Biochemist: The target is lysine-specific demethylase 4B from Neoptera, possibly just one domain: MWKTTFAWHTEDMDLYSINYLHFGAPKTWYAIPPEHGRRLERLANGFFPTNYQSCQSFLRHKMSLISPQILRQYSIPCNKITQEAGEIMITFPYGYHAGFNHGFNCAESTNFATPRWVEYGKRATQCTCSKDMVKISMDTFVKRFQPDRYELWLRGEDIGPHPEDPRQTAAPMPSKMDLL

The starting nanobody is: QVQLQESGGGLVQAGGSLRLSCAASGGTSDLIMMAWFRQAPGKAREFAAGIFIIIGITDYEDSVKGRFTISRDNAKNTMYLQMNSLKPEDTAVYYCAAAPPEPKLSLRDEEFYDYWGKGTQVTVSS

Predicted complex (target, then binder):
Amino acid sequence: MWKTTFAWHTEDMDLYSINYLHFGAPKTWYAIPPEHGRRLERLANGFFPTNYQSCQSFLRHKMSLISPQILRQYSIPCNKITQEAGEIMITFPYGYHAGFNHGFNCAESTNFATPRWVEYGKRATQCTCSKDMVKISMDTFVKRFQPDRYELWLRGEDIGPHPEDPRQTAAPMPSKMDLL
Amino acid sequence: QVQLQESGGGLVQAGGSLRLSCAASGGTSDLIMMAWFRQAPGKAREFAAGIFIIIGITDYEDSVKGRFTISRDNAKNTMYLQMNSLKPEDTAVYYCAAAPPEPKLSLRDEEFYDYWGKGTQVTVSS
């Protein structure tokens, strides 16, 4: 019996994901609460300094394996959940996750947004070393769901902490890609 | 708070059809799955049909598969159950149920559903 693994990552744009396991062997998930995501990033930067020097968002390459035992050593909370056939897993915005399949299976997944996600999407980091990395235009989302903040955001004056990282005290100014 | 209101129940002869509706109100689009459960006289409530709203996956209890079709109108926040080729054993109170996002969910387990309607009676005569 062989297992396939998936490395630590958040979804593109820090979106939600939904994963339905149609049939086959179970899938085991390891998930870090979003409020501890920055702690995982700092740990990973220390363990993979060459990768970090090359790309500050190198975790989006989905190639970094960190054991649950190491997470415990650094007091990073990590939940373990096993998904069986017919079950759905939902990952939340800025929720780092990793895991493995117990064997052959068939799953279907997609990303999705809610109004709660918009603040996460405004602040999601991007890999800068690949031109093919996903970026979603935030203009329509901020204008529709955060009208009181839209003009401030356009001017780079959208003050307030990241939902999961109080050290980030303002939303980044929109890029050209945000304004398409 | 989310509120669910069923409609479309009634009396129908065997072989007939009914369409049940469940309108959701009171919350934003925080729901991730909805289902129909049914309870026949003297029996435990059981899963009939369900849908994961975002991914569009549906599931049916074996005895209704091929006769019942679950669907949703996203614009109206309304779920439907089209019931064709009805049989006397389909007689039950039909309940609409809905759930918000949680890390792990299953359509068939009523324990995952936070919101429930009052139910609508379906009676299929011989």

How does it sit?

Structural biologist: Mostly against the target's strands. Numbering sequentially along each chain, binder I32 in CDR1 and F52, I54, I55 and I57 in CDR2 cover a largely hydrophobic surface including target I18, Y20, I88, I90 and F112. In CDR3, P101 rests on target F92, P103 and L105 pair backbone to backbone with target I90 and I88, and K104 forms a salt bridge with target E87. Every structure and outcome here is a prediction, with no binding measurements behind it.

Biochemist: The first step changes the binder by I32V/P101V. What happens?

Structural biologist: Predicted affinity is essentially unchanged, so the starting design remains the incumbent, our best so far. The shorter V32 keeps target I90 but loses I18 and F112, while V101 adds target Y16 and I90 to its F92 contact. Loss and gain may cancel.

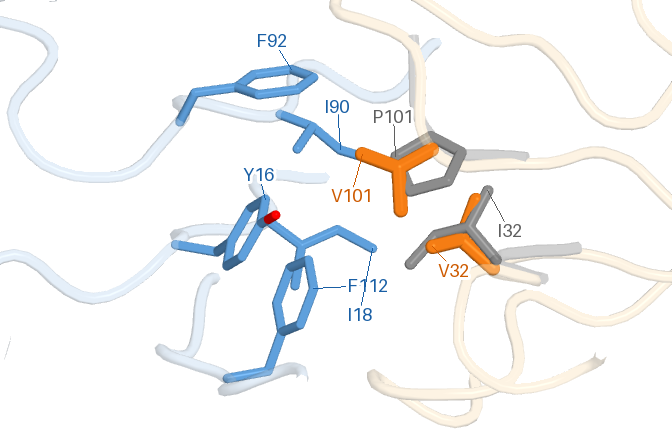
I32V/P101V near target Y16, I18, I90, F92 and F112, with old side chains gray, new ones orange and target residues blue. In every panel, a dashed line is a polar contact in that particular model; only those that persist from model to model count as bonds in the text.

Biochemist: And P101G alone?

Structural biologist: It is predicted to impair binding and is dropped. Glycine only grazes target I90 and F92, and packing rearranges in the other loops, with binder I32 and I55 losing target I18. Position 101 probably needs a nonpolar side chain against F92.

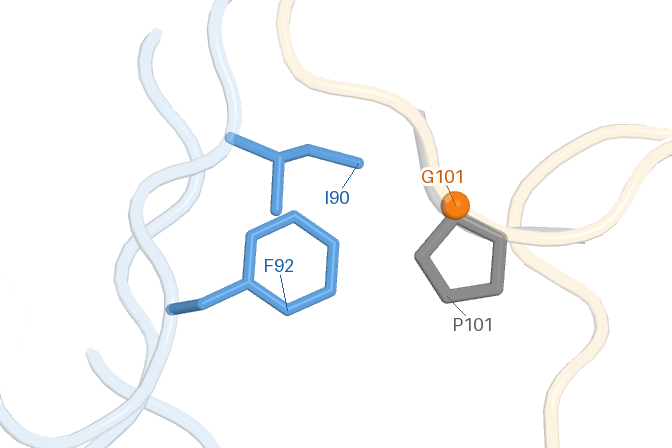
P101G beside target I90 and F92.

Biochemist: What about I55Y/K104H?

Structural biologist: That pair underperforms in silico and is discarded. Y55 hydrogen-bonds to target E108 and reaches T110 but leaves I18. H104 still packs on target I81, E87 and M89, but the salt bridge to E87 becomes a hydrogen bond, and the bond to the T82 backbone disappears. Histidine is shorter than lysine and mostly uncharged, though either change could be responsible.

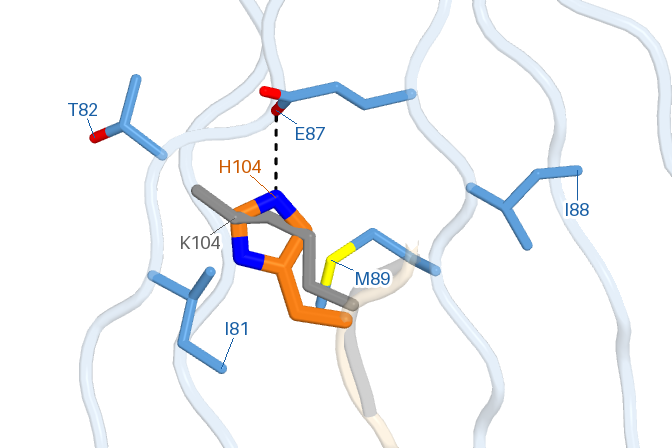
K104H among target I81, T82, E87, I88 and M89.

Biochemist: How does L105M in CDR3 fare?

Structural biologist: Predicted affinity increases, making this the incumbent. M105 keeps the backbone hydrogen bond to target I88 and also packs against that residue. Methionine's flexible chain may settle more easily beside the strand.

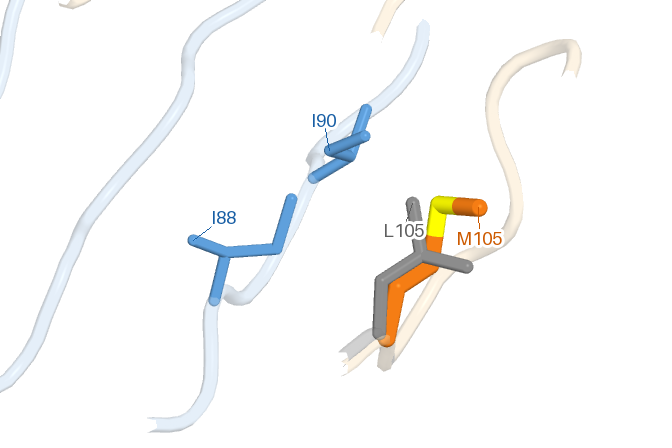
L105M next to target I88 and I90.

Biochemist: Then I32V/F52N?

Structural biologist: This outperforms in silico, and both changes carry forward. V32 holds target I90 and F112 but releases I18. N52 gives up the phenylalanine's packing on target Y20 and I88, only brushing I18 and I88. Binder I55 picks up Y20, while M105 loses its I88 packing. These mostly lost contacts don't explain the gain.

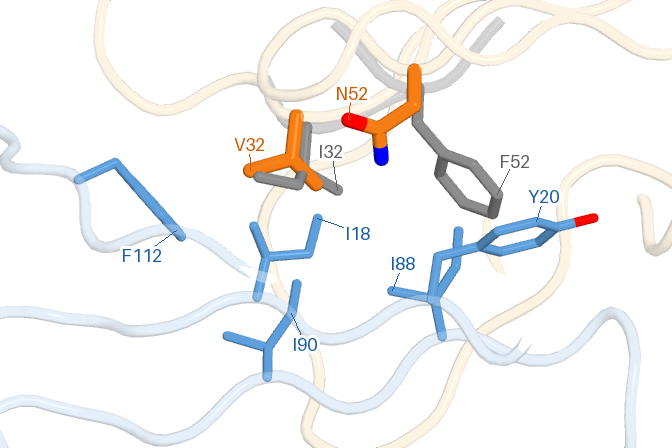
I32V/F52N with target I18, Y20, I88, I90 and F112.

Biochemist: What does S29D/D30G do in CDR1?

Structural biologist: Predicted binding stays level, and the incumbent stands. Position 29 lies against target P115 as serine or aspartate, and position 30 hardly reaches T114 either way. Binder V32 loses target I90. Moving the negative charge along this loop seems to matter little.

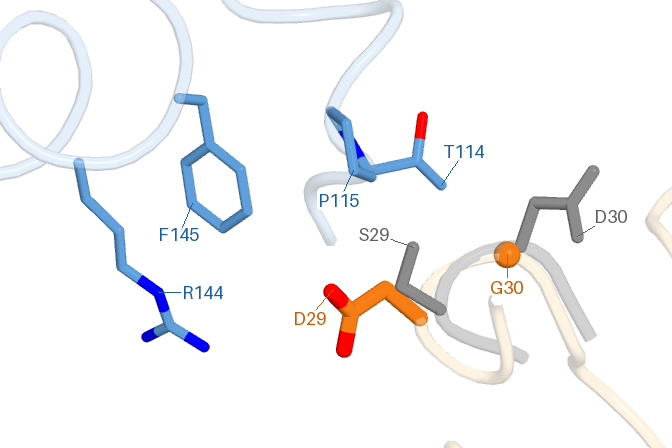
S29D/D30G near target T114, P115, R144 and F145.

Biochemist: And E102L/K104G in CDR3?

Structural biologist: Predicted affinity decreases sharply, so neither is kept. Position 102 only skims target I90 and F92 before and after. Glycine at 104, however, forfeits the E87 salt bridge, the T82 hydrogen bond and the packing on I81 and M89. The binder shifts, and its V32 leaves target I90. Losing the lysine is the likelier cause, though it isn't isolated.

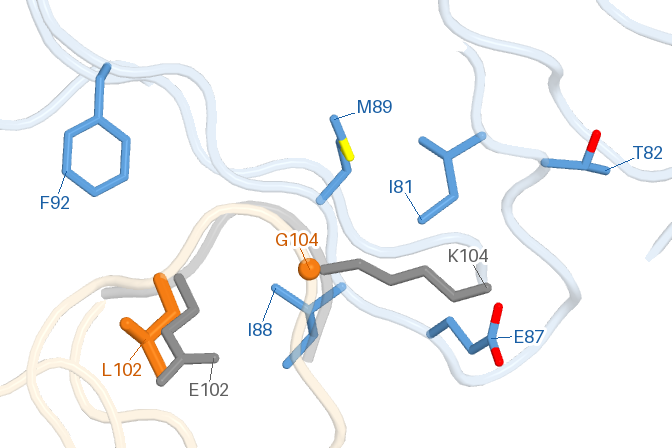
E102L/K104G with target I81, T82, E87, I88, M89 and F92.

Biochemist: What of I55L/P103I/F112Y, where F112 is the binder's own CDR3 residue?

Structural biologist: The trio ties with the incumbent in silico and isn't adopted. L55 keeps target I18 and trades Y20 for E108, S109 and T110. I103 preserves proline's backbone bond to target I90 and its packing on F92. Binder position 112 has no lasting target contact with either ring.

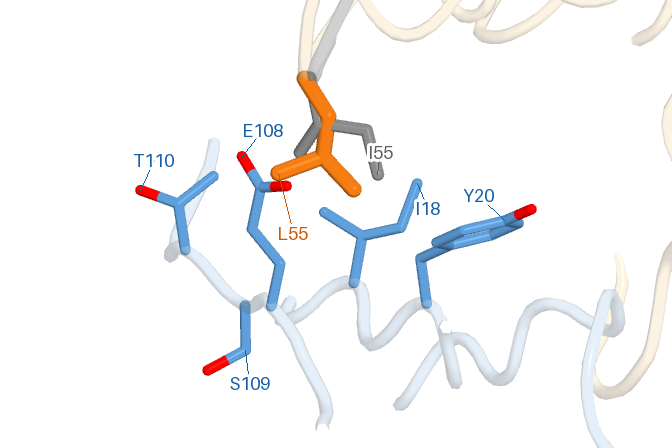
I55L against target I18, Y20, E108, S109 and T110.

Biochemist: How about I55L/P101G?

Structural biologist: It is predicted to impair binding severely and is set aside. The incumbent's I55 sits on target I18 and Y20, and its P101 on I90 and F92, but the variant has no reliable placement to compare. Glycine is the stronger suspect: it underperforms alone, and it removes both packing and proline's rigidity.

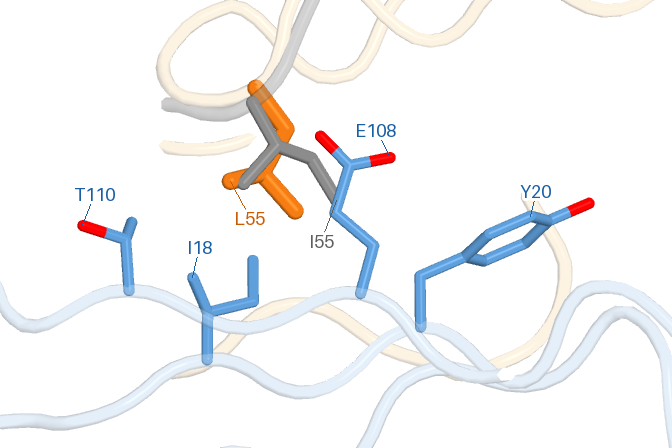
I55L overlaid on the earlier design's pose, with target I18, Y20, E108 and T110.

Biochemist: And S29Q/I57V/S106A, spread across the CDRs?

Structural biologist: Predicted affinity holds steady, as does the incumbent. The longer Q29 reaches target F145 as well as P115, V57 still packs on Y20, and A106, like serine, scarcely meets G86. Binder P101 gains target Y16. Extra contacts evidently need not bring a net benefit.

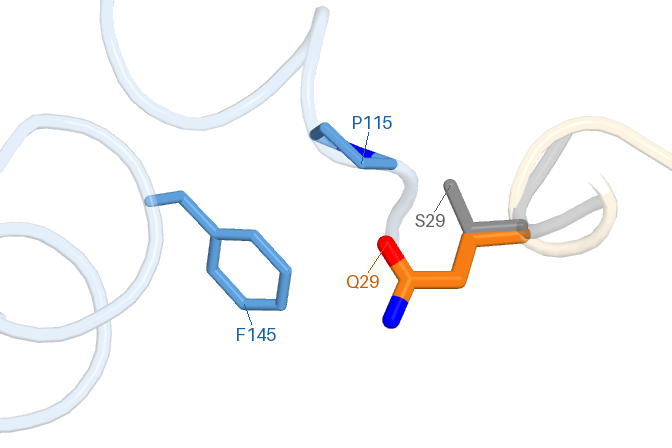
S29Q beside target P115 and F145.

Biochemist: What about P103I by itself?

Structural biologist: It is neutral in silico, so proline stays. Isoleucine retains the backbone bond to target I90 and the packing on F92. A main-chain bond doesn't require a particular side chain, which probably explains the tolerance.

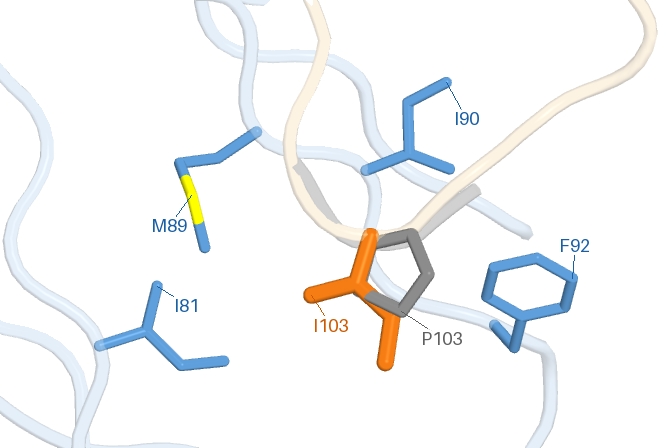
P103I with target I81, M89, I90 and F92.

Biochemist: Next, I55M/E102D/K104E?

Structural biologist: This underperforms badly in silico and is rejected. No dependable pose emerges, so the new contacts are unknown. Previously, binder I55 packs on target I18 and Y20, E102 is marginal, and K104 pairs with target E87. Glutamate at 104 would face a like charge, a plausible cause, although the other changes may contribute.

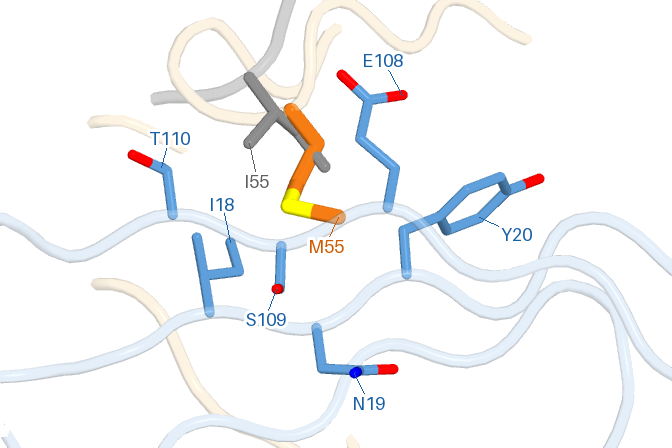
I55M overlaid on the earlier design's pose, with target I18, N19, Y20, E108, S109 and T110.

Biochemist: What comes of E102A/P103I/M105L?

Structural biologist: Predicted affinity barely moves, and the incumbent remains. A102 is as peripheral as the glutamate. I103 and L105 keep their backbone bonds to target I90 and I88; I103 loses F92, L105 packs on I88, and binder P101 gains target Y16. Methionine's earlier advantage over leucine may depend on its surroundings.

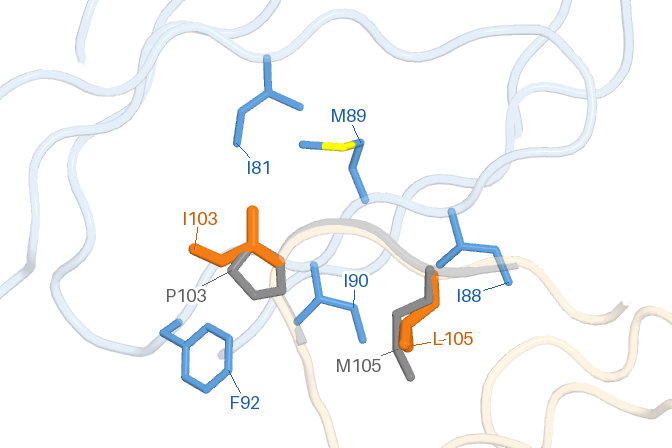
P103I/M105L along target I81, I88, M89, I90 and F92.

Biochemist: And P103R/M105P?

Structural biologist: Predicted affinity decreases steeply, and the pair is dropped. R103 keeps the bond to target I90 but swaps F92 for I81, which binder K104 loses. P105 packs on target I88, yet proline has no amide hydrogen to donate, and that backbone bond vanishes. Binder V32 and P101 also lose target I90, outweighed or not by new contacts at Y16 and I88. Broken strand pairing is a likely cause, though arginine may share the blame.

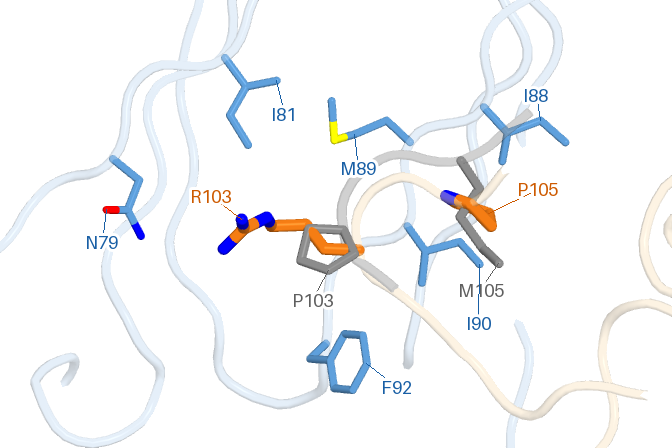
P103R/M105P with target N79, I81, I88, M89, I90 and F92.

Biochemist: What about V32A/I54S, in CDR1 and CDR2?

Structural biologist: The combination is predicted to impair binding greatly and goes no further. In the incumbent, V32 covers target I90 and F112, and I54 covers I18 and F112. The variant cannot be placed with confidence. Shrinking both side chains and making one polar presumably leaves that hydrophobic patch poorly covered.

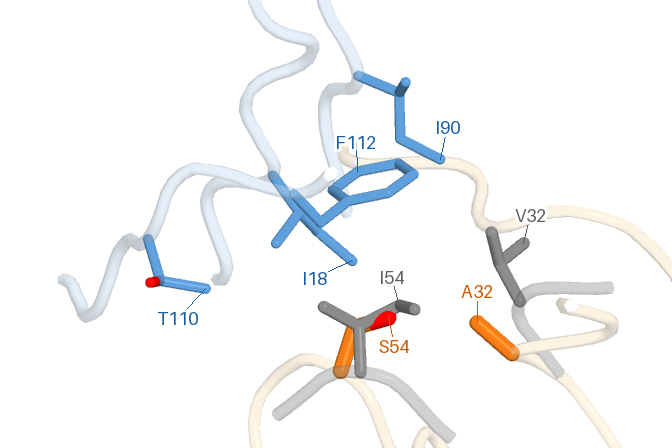
V32A/I54S overlaid on the earlier design's pose, with target I18, I90, T110 and F112.

Biochemist: How does S29D/M33I/I55L do?

Structural biologist: It is predicted to improve binding and becomes the incumbent. D29 stays on target P115, and I33 in CDR1, like methionine, only brushes I88. L55 again keeps I18 and exchanges Y20 for E108, S109 and T110. Binder I57 adds target H22 and E108, and P101 adds Y16. Broader CDR2 packing may help, but S29D and I55L each appear in earlier ties, and M33I is never tested alone, so the credit goes to the combination.

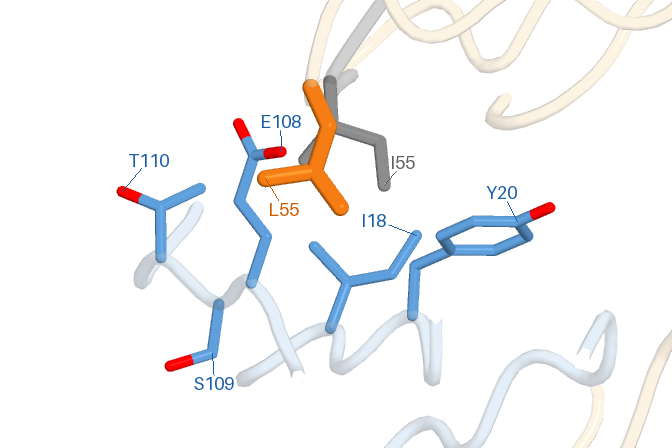
I55L with target I18, Y20, E108, S109 and T110.

Biochemist: And D30Q in CDR1?

Structural biologist: Predicted affinity is about the same, so aspartate stays. D30 now packs on target T114, whereas glutamine hardly reaches it. Neither that contact nor the charge seems to count for much.

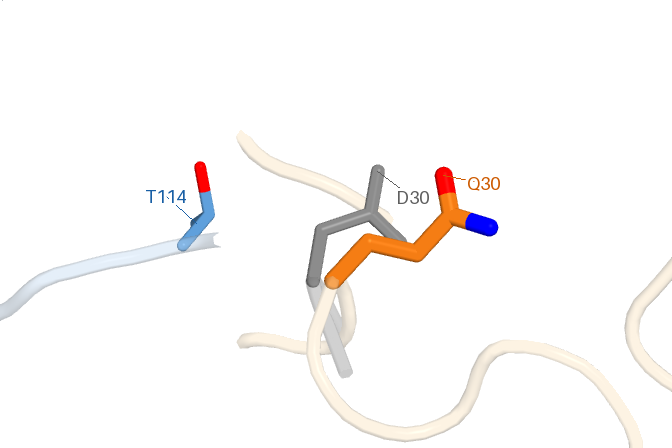
D30Q beside target T114.

Biochemist: What happens with P101S/P103Y?

Structural biologist: It underperforms heavily in silico and is not retained. The incumbent's P101 packs on target Y16, I90 and F92, while P103 bonds to I90 and touches F92. The variant has no trustworthy pose. Small, polar serine probably suits that nonpolar surface poorly, though the bulky tyrosine or the loss of both rigid prolines could also matter.

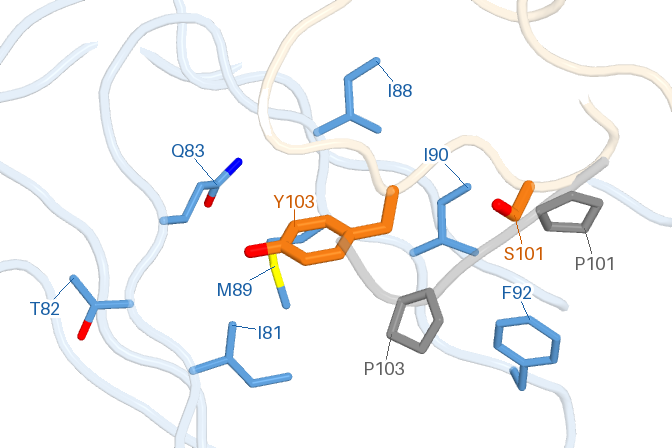
P101S/P103Y overlaid on the earlier design's pose, with target I81, T82, Q83, I88, M89, I90 and F92.

Biochemist: Which design is best overall?

Structural biologist: The one carrying S29D/I32V/M33I/F52N/I55L/L105M. It far outperforms the start in silico, and its interface is predicted with confidence.

Its sequence is: QVQLQESGGGLVQAGGSLRLSCAASGGTDDLVIMAWFRQAPGKAREFAAGINIILGITDYEDSVKGRFTISRDNAKNTMYLQMNSLKPEDTAVYYCAAAPPEPKMSLRDEEFYDYWGKGTQVTVSS

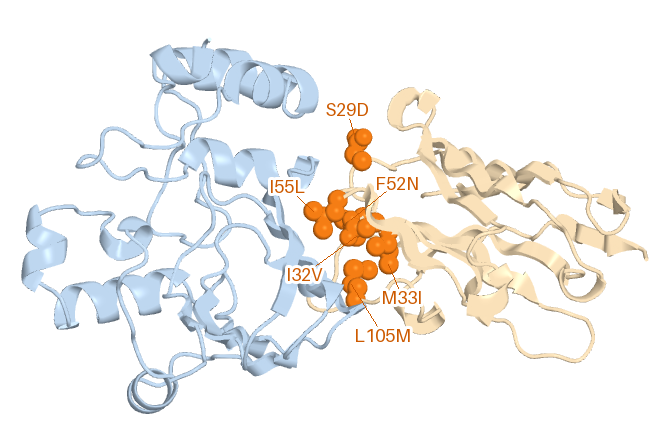
The whole final complex, target pale blue and binder pale orange, with side chains that differ from the start as orange spheres.

Biochemist: So what does this target want from a binder?

Structural biologist: The predictions favor a CDR3 that pairs with the target's strand, through backbone bonds from binder 103 to I90 and from 105 to I88. Proline or isoleucine serves at 103, and methionine or leucine at 105. Between them, they favor lysine at 104, long enough to pack on target I81 and M89 and charged to meet E87. Position 101 prefers a compact nonpolar residue, such as proline, against target Y16, I90 and F92.

They also favor aliphatic side chains at binder 32, 54, 55 and 57, covering target I18, Y20, F112 and the stretch from E108 to T110. An aromatic ring at 52 is dispensable, and positions 29 and 30 tolerate variety.

The clearest thing to avoid is glycine at 101. With less certainty, since these changes come in combinations, the predictions also disfavor serine at 101, replacing K104, proline at 105, and shrinking 32 and 54 together.